# A minibinder against peptide-methionine (R)-S-oxide reductase

The target, peptide-methionine (R)-S-oxide reductase from Flavobacteriales: MKFILFIFACICCSAYSQNPKTPNAPAQDLTCQKTDAEWKAQLDDNAYYVLREAGTERPFSGLYNNHYEQGTYKCAGCDAPLYASDNKYDSGSGWPAFDRAVEGAVSYRKDNKLGYTRIELICSSCDGHLGHLFNDGPQQTTGQRHCINSVALVFNAENE

The starting design, a 64-residue minibinder: QYSEEEKDLFNMVFEFMNNSQNLEEAFEKFYVELKKEFPEEAEKMSEKEIRKKFQKYVSILKPA

Here is the predicted structure of the unmutated complex.
């Protein structure tokens, strides 16, 4: 009789309210798991607002909105690689846009804010909120737009 | 690529989307505020034209 019993305790699927002042508690199998207090001590207020409270930064405000250097965009919370510069493109939306993520780096969750369904993009390592997925991206590649908050990212240049 | 006025309108739409429960509520706030802050521009547009402009901004923004 192994851990089959623990399924009872773990999964309150969609039981969490969509009114978080704090992010929902992370799944216990995350690679990077911290308490809200630990995240708040580590993260700038704006990064905490986005990564842990699922907020959205103001359009046209982000460091990476018009940023096209070669390198890797990592999670600002857990330093996991999320996006490569080769997949970045100009969507004209006021936020950084990518046509795909590093394989396995992001997870997907439905949300229904504003009366329509969106697909939330989440860091697979720390469960941090990154942004949303849309299907209006470059049709010559993926057709996807990963619309990402700059404050959720830290850029590492390739030549270093 | 966007004028400063256009960026201000994008930010206005973003704020009301962020502070509303649905897009119709966000539009109502946008409509009122547009008439208040940009009366000459709003006077040149019907409500249908303002709604179409709002919908275009929403489709571009699709906030992260």

The site combines target loops, which carry T56 through F60, G92, W95 and L114, with strands carrying K113, Y116, R118, F134 and R145. The binder lays helix 1 along the loops, while the end of helix 4 and the tail beyond it reach toward the target's W95 and F134.

Every structure and outcome here is computed, and none rests on a binding measurement. Each candidate is built on, and compared with, the working design, meaning the best one so far.

## The rim and helix 1

For the S59->N candidate, in helix 4, predicted affinity holds steady. The serine only grazes the target's R145, and asparagine finds no lasting partner, so there seems little at stake in this polar exchange. The working design keeps S59.

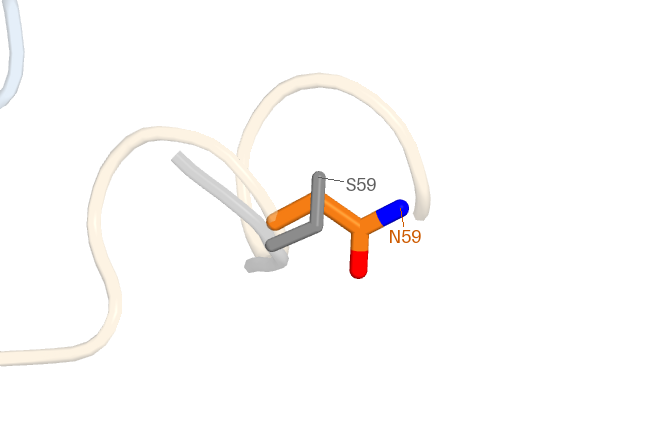
S59->N, with no target residue near enough to draw; in the close-ups the old side chain is gray, the new one orange and target residues blue. Throughout, dashed lines are the polar contacts of just the one model drawn; a bond that most other predictions lack is treated as absent in the text.

F16->V, in helix 1, appears beneficial to predicted binding and enters the working design. Neither side chain holds a contact with the target, so the interface offers no direct explanation. The smaller residue may alter how the binder's own helices settle together.

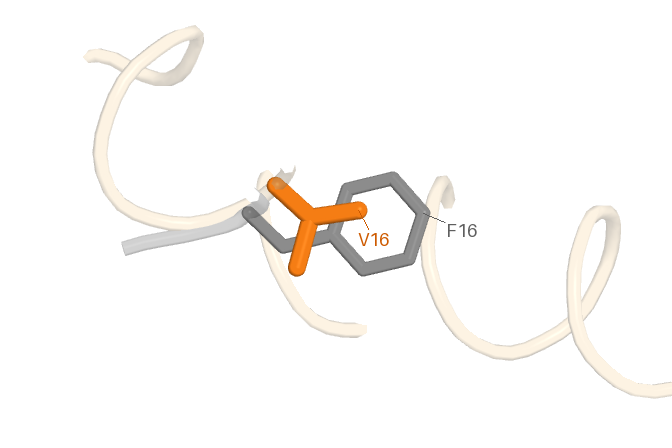
F16->V, with no target residue close enough to show.

With N11->F, also in helix 1, interaction with the target is expected to be disfavoured. The asparagine rests against the target's P59, whereas the phenylalanine variant cannot be placed on the target with confidence. A large ring may be too much for this spot, though there is no reliable structure to check that against. N11 stays.

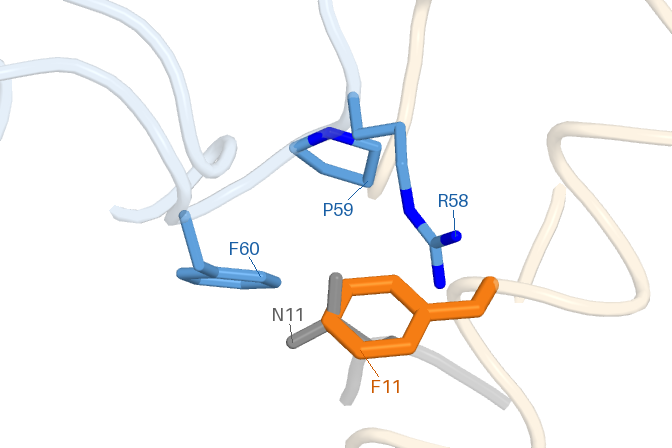
N11->F beside the target's R58, P59 and F60.

## The tail and the helices behind it

The K62->M candidate, altered in the tail, is predicted to engage the target more strongly than the working design, and replaces it. The lysine lies on the target's F134 and forms a salt bridge with D136. Methionine instead packs against the target's K113, Y116 and R118, and the binder shifts: its L61 leaves the target's P59, and its P63 and A64 leave W95.

My reading is that a flexible, uncharged side chain can lie along the tyrosine ring and the aliphatic stems of the two basic residues, where a positive charge would be unwelcome. That arrangement seems to outweigh the lost salt bridge.

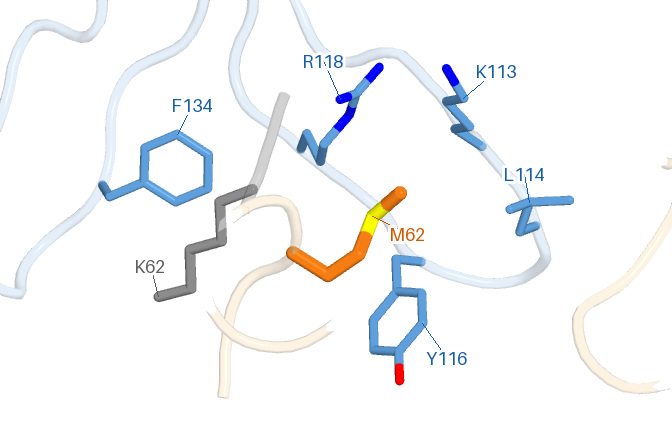
K62->M with the target's K113, L114, Y116, R118 and F134, the old binder overlaid on the new pose.

The binder with E15->D in helix 1 and F30->W in helix 2 should, by prediction, bind more avidly, and both mutations are carried forward. Aspartate keeps the salt bridge that glutamate makes to the target's R58, on a shorter tether. Position 30 has no stable target contact with either ring. The contacts do not explain the gain, and neither mutation can be credited alone.

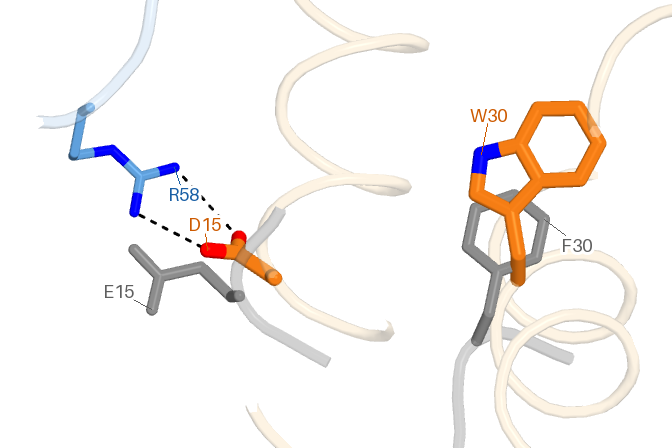
E15->D and F30->W, with the target's R58.

For L61->V, at the end of helix 4, computed affinity declines sharply. Leucine packs on the target's W95; valine touches both W95 and P59, but in a shifted pose. The binder's F10 loses those same two residues, and the backbone of its I60 gives up a hydrogen bond to the target's R145.

New contacts do form, from the binder's I60 to the target's G94 through a backbone hydrogen bond, from M62 to F134 and from P63 to T56, but they apparently fail to compensate. Leucine's shape may be what lets its neighbours seat properly, and it is retained.

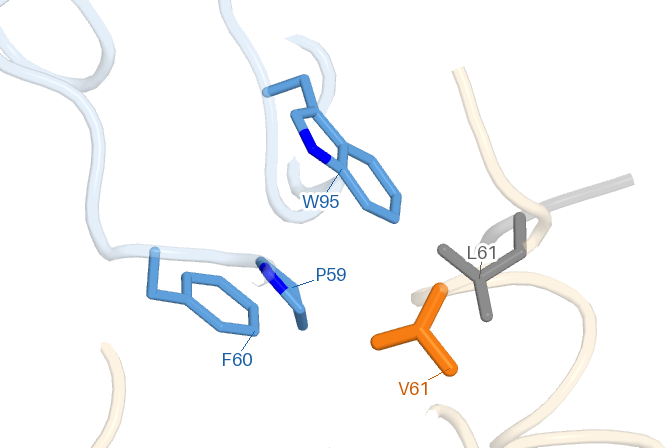
L61->V with the target's P59, F60 and W95, the old binder overlaid on the new pose.

M62->R appears strongly detrimental to predicted binding and is dropped. Arginine abandons methionine's place on the target's K113, Y116 and R118 and only brushes F134. The binder's L23 also loses the target's Y116, and its P63 loses Y116 and R118. Repulsion from that basic patch would account for the tail coming away.

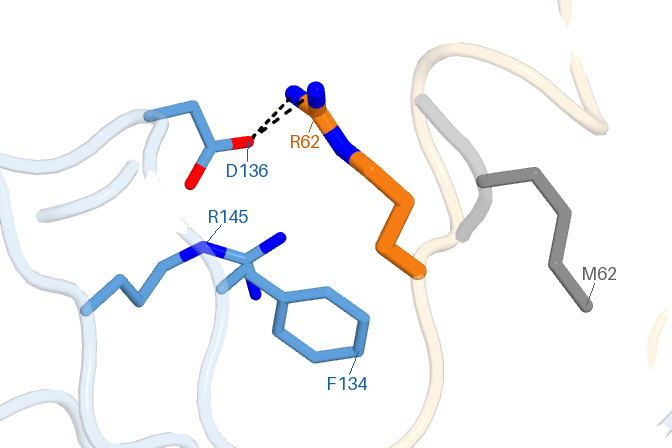
M62->R near the target's F134, D136 and R145, the old binder overlaid on the new pose.

## Helix 1 at R58, and the tail

With N11->E and P63->H together, interaction is predicted to be heavily disfavoured, and neither is kept. Glutamate replaces the asparagine's hydrogen bond to the target's R58 and packing on P59 with a salt bridge to R58. Histidine leaves proline's seat on the target's Y116 and R118 for F134, with a backbone hydrogen bond to R145.

The binder's F14 gains the target's E57, but L23 loses Y116, and I60 loses both S93 and its bond to R145. Removing proline's rigidity could unsettle the tail, although the pair does not tell us which mutation is responsible.

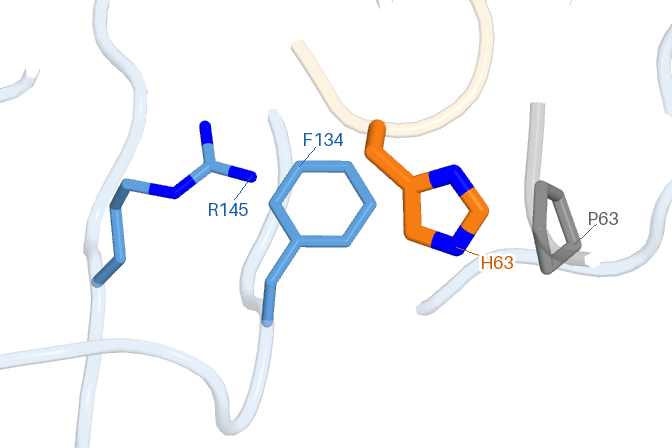
P63->H with the target's F134 and R145, the old binder overlaid on the new pose.

The candidate combining N11->A and M62->R is modelled to engage the target far less strongly than the working design, which stands. Alanine makes only glancing contact with the target's R58 and P59. Arginine moves from the Y116 patch to F134 and forms a salt bridge with the target's D136, but sits near the like-charged R145. The binder's F14 picks up the target's E57, while P63 loses Y116. M62->R carries a large penalty by itself, so this result says little about the alanine.

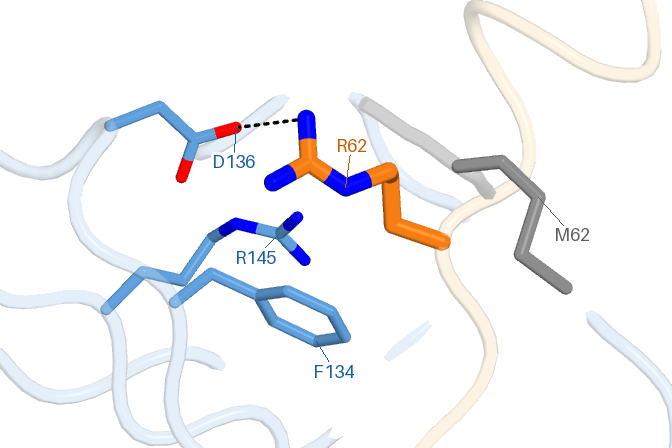
M62->R among the target's F134, D136 and R145, the old binder overlaid on the new pose.

The binder with N11->A alone is expected to bind less avidly, so asparagine remains. A methyl group cannot hydrogen-bond to the target's R58 and scarcely reaches P59. Taken with the phenylalanine result, this suggests that the position suits a modest polar side chain.

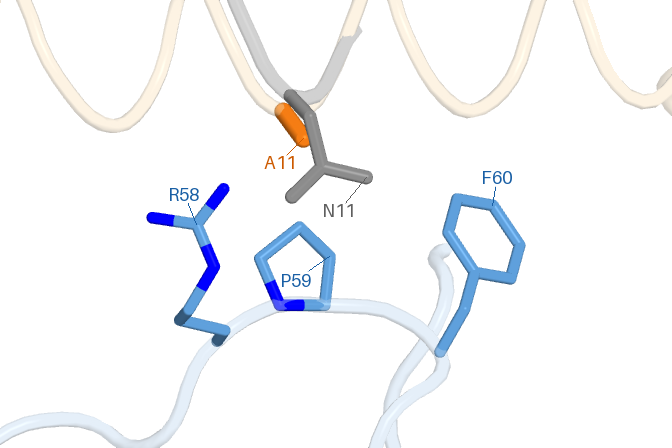
N11->A beside the target's R58, P59 and F60.

## Outlying positions and the L114–Y116 patch

For K48->E, in helix 4, predicted affinity is essentially unchanged, and the mutation is not adopted. Neither residue makes steady contact with the target, which is probably why even a charge reversal goes unnoticed.

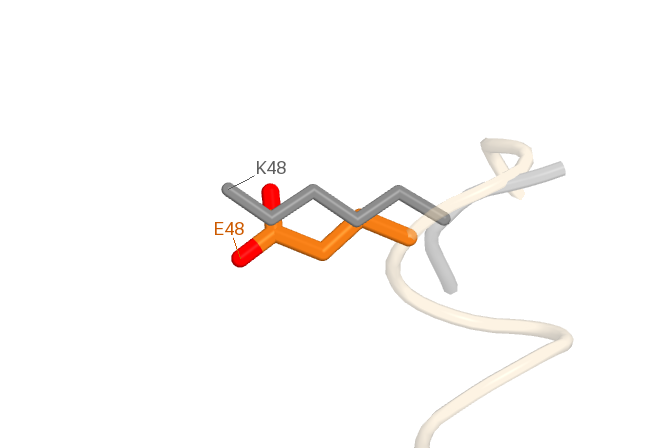
K48->E, with no target residue within drawing range.

I50->L with M62->R appears very damaging to computed binding, and both are discarded. Position 50, in helix 4, stays clear of the target with either side chain. Arginine retains only a faint touch on the target's Y116, and the pose shifts, separating the binder's N18 from the target's K113, L23 from Y116 and the I60 backbone from R145. The arginine could explain the loss, leaving the effect of I50->L unknown.

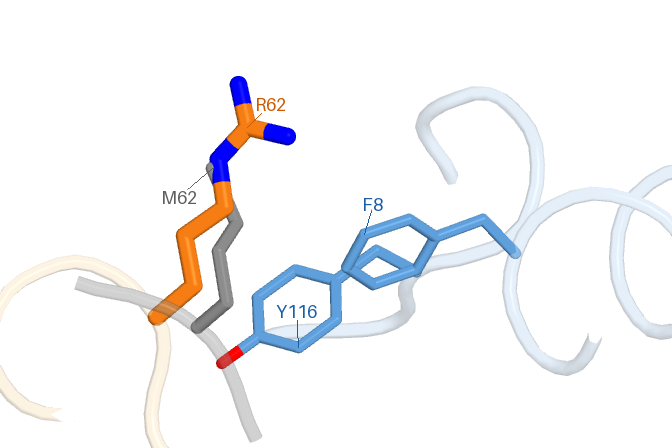
M62->R with the target's F8 and Y116, the old binder overlaid on the new pose.

With D8->E, in helix 1, interaction is predicted to be about the same. The charge is conserved and neither side chain has a regular partner on the target. The working design keeps D8.

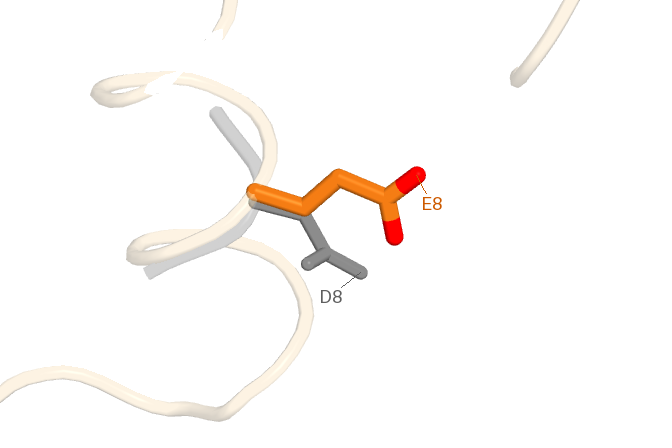
D8->E, with no target residue near enough to appear.

The V58->F candidate, in helix 4, is predicted to engage the target less strongly and is set aside. Valine just reaches the target's Y116, whereas phenylalanine packs on both Y116 and L114, and the binder's M62 gains L114 too. However, the binder's L23 loses Y116. The ring seems to compete for a surface that is already well served.

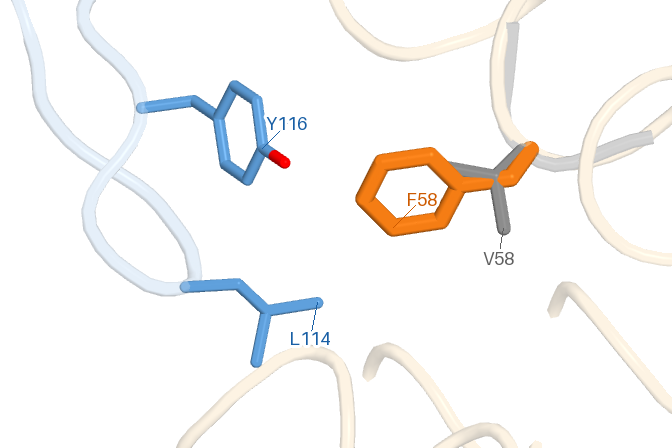
V58->F against the target's L114 and Y116.

The binder with M17->S, in helix 1, is expected to bind about as avidly as the working design, which keeps M17. Methionine packs on the target's L114, while serine only skims L114 and K113. Meanwhile the binder's V58 settles onto the target's Y116 and its M62 onto L114, which may make up the difference.

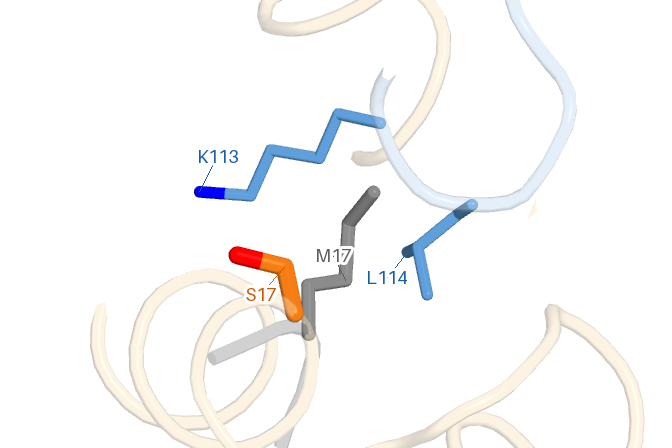
M17->S near the target's K113 and L114.

## Around W95 and across to the strands

For F14->Y in helix 1 combined with L61->F in helix 4, modelled affinity falls steeply, and neither is kept. F14 packs on the target's T56, R58, P59 and W95. Tyrosine adds a hydrogen bond to the T56 backbone and contact with E57, but loses W95. Phenylalanine at 61 still packs on W95, and the binder's N11 gains packing on the target's R58. Two enlarged side chains may crowd the tryptophan, but their effects cannot be separated.

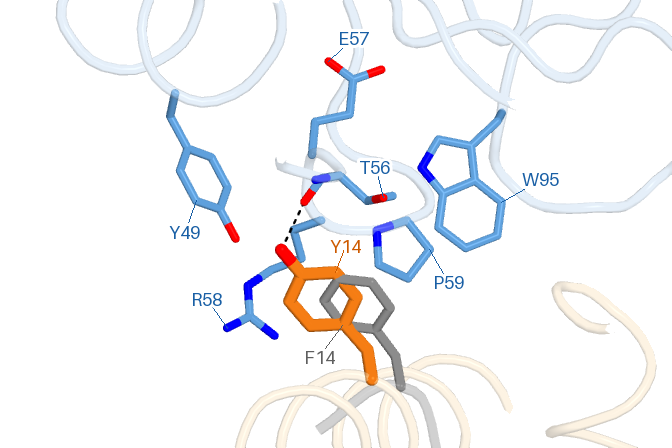
F14->Y with the target's Y49, T56, E57, R58, P59 and W95.

N22->R, in the loop before helix 2, appears detrimental to predicted binding and is not taken up. Both side chains have only marginal contact with the target's L114. The visible difference is in the tail, where the binder's P63 moves from the target's Y116 and R118 to F134. Extra positive charge near the basic patch might contribute, but the local contacts do not show a cause.

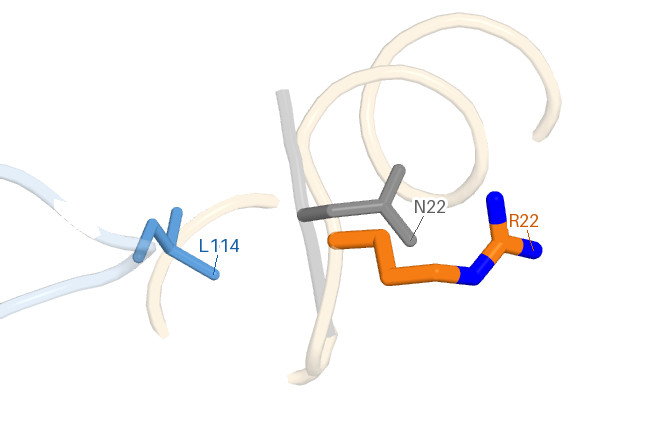
N22->R beside the target's L114.

With F14->L, interaction is predicted to be strongly disfavoured, and F14 stays. The phenyl ring spans the target's T56, R58, P59 and W95; with leucine, no dependable binding position emerges. Hydrophobicity alone seems insufficient here, and a broad, flat ring is probably what the surface needs.

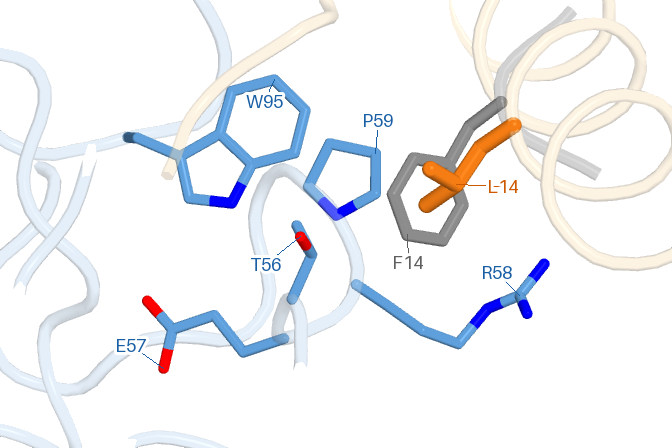
F14->L with the target's T56, E57, R58, P59 and W95.

The M62->K candidate, which restores the starting residue, is computed to engage the target much less strongly, so methionine is retained. Lysine leaves the target's K113, Y116 and R118 for F134, and the pose shifts. The binder's A64 regains the target's W95, and backbone hydrogen bonds return from P63 to R118 and from A64 to H132. In exchange, the binder's F10 loses the target's P59 and W95, and I60 loses S93. Like arginine, lysine seems unable to occupy methionine's site.

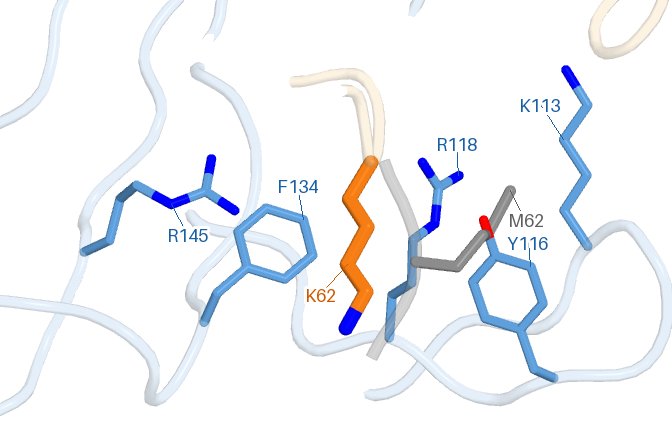
M62->K with the target's K113, Y116, R118, F134 and R145, the old binder overlaid on the new pose.

## What this target wants

The best design overall carries E15->D, F16->V, F30->W and K62->M. It is predicted to bind far better than the start, with a confidently modelled interface.

Its sequence: QYSEEEKDLFNMVFDVMNNSQNLEEAFEKWYVELKKEFPEEAEKMSEKEIRKKFQKYVSILMPA

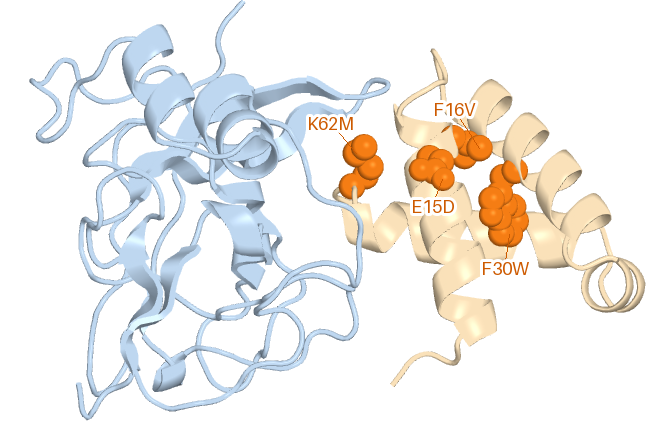
The final complex, with the target pale blue, the binder pale orange and side chains that differ from the start as orange spheres.

On the target's loops, the predictions favour phenylalanine at binder position 14, spanning T56, R58, P59 and W95, with leucine at 61 also against W95. The target's R58 is met by a small polar residue at 11 and an acid at 15. The binder's Y2, K7 and F10 cover the target's F60, though none is tested by mutation.

On the strands, they favour uncharged, flexible methionine at 62 against the target's K113, Y116 and R118. The binder's P63 and L23 share Y116, its N18 hydrogen-bonds to K113, and its I60 backbone bonds to R145. Binder positions 8, 17, 48 and 59 tolerate the substitutions tried, while the gain at 16 shows that residues away from the interface can matter.

The predictions argue against positive charge at binder position 62, arginine at 22, leucine at 14, valine at 61, alanine at 11, and phenylalanine at 11 or 58. Moving the tail from the target's Y116 toward F134 repeatedly accompanies weaker predicted binding, so a new contact is best judged alongside whatever it displaces.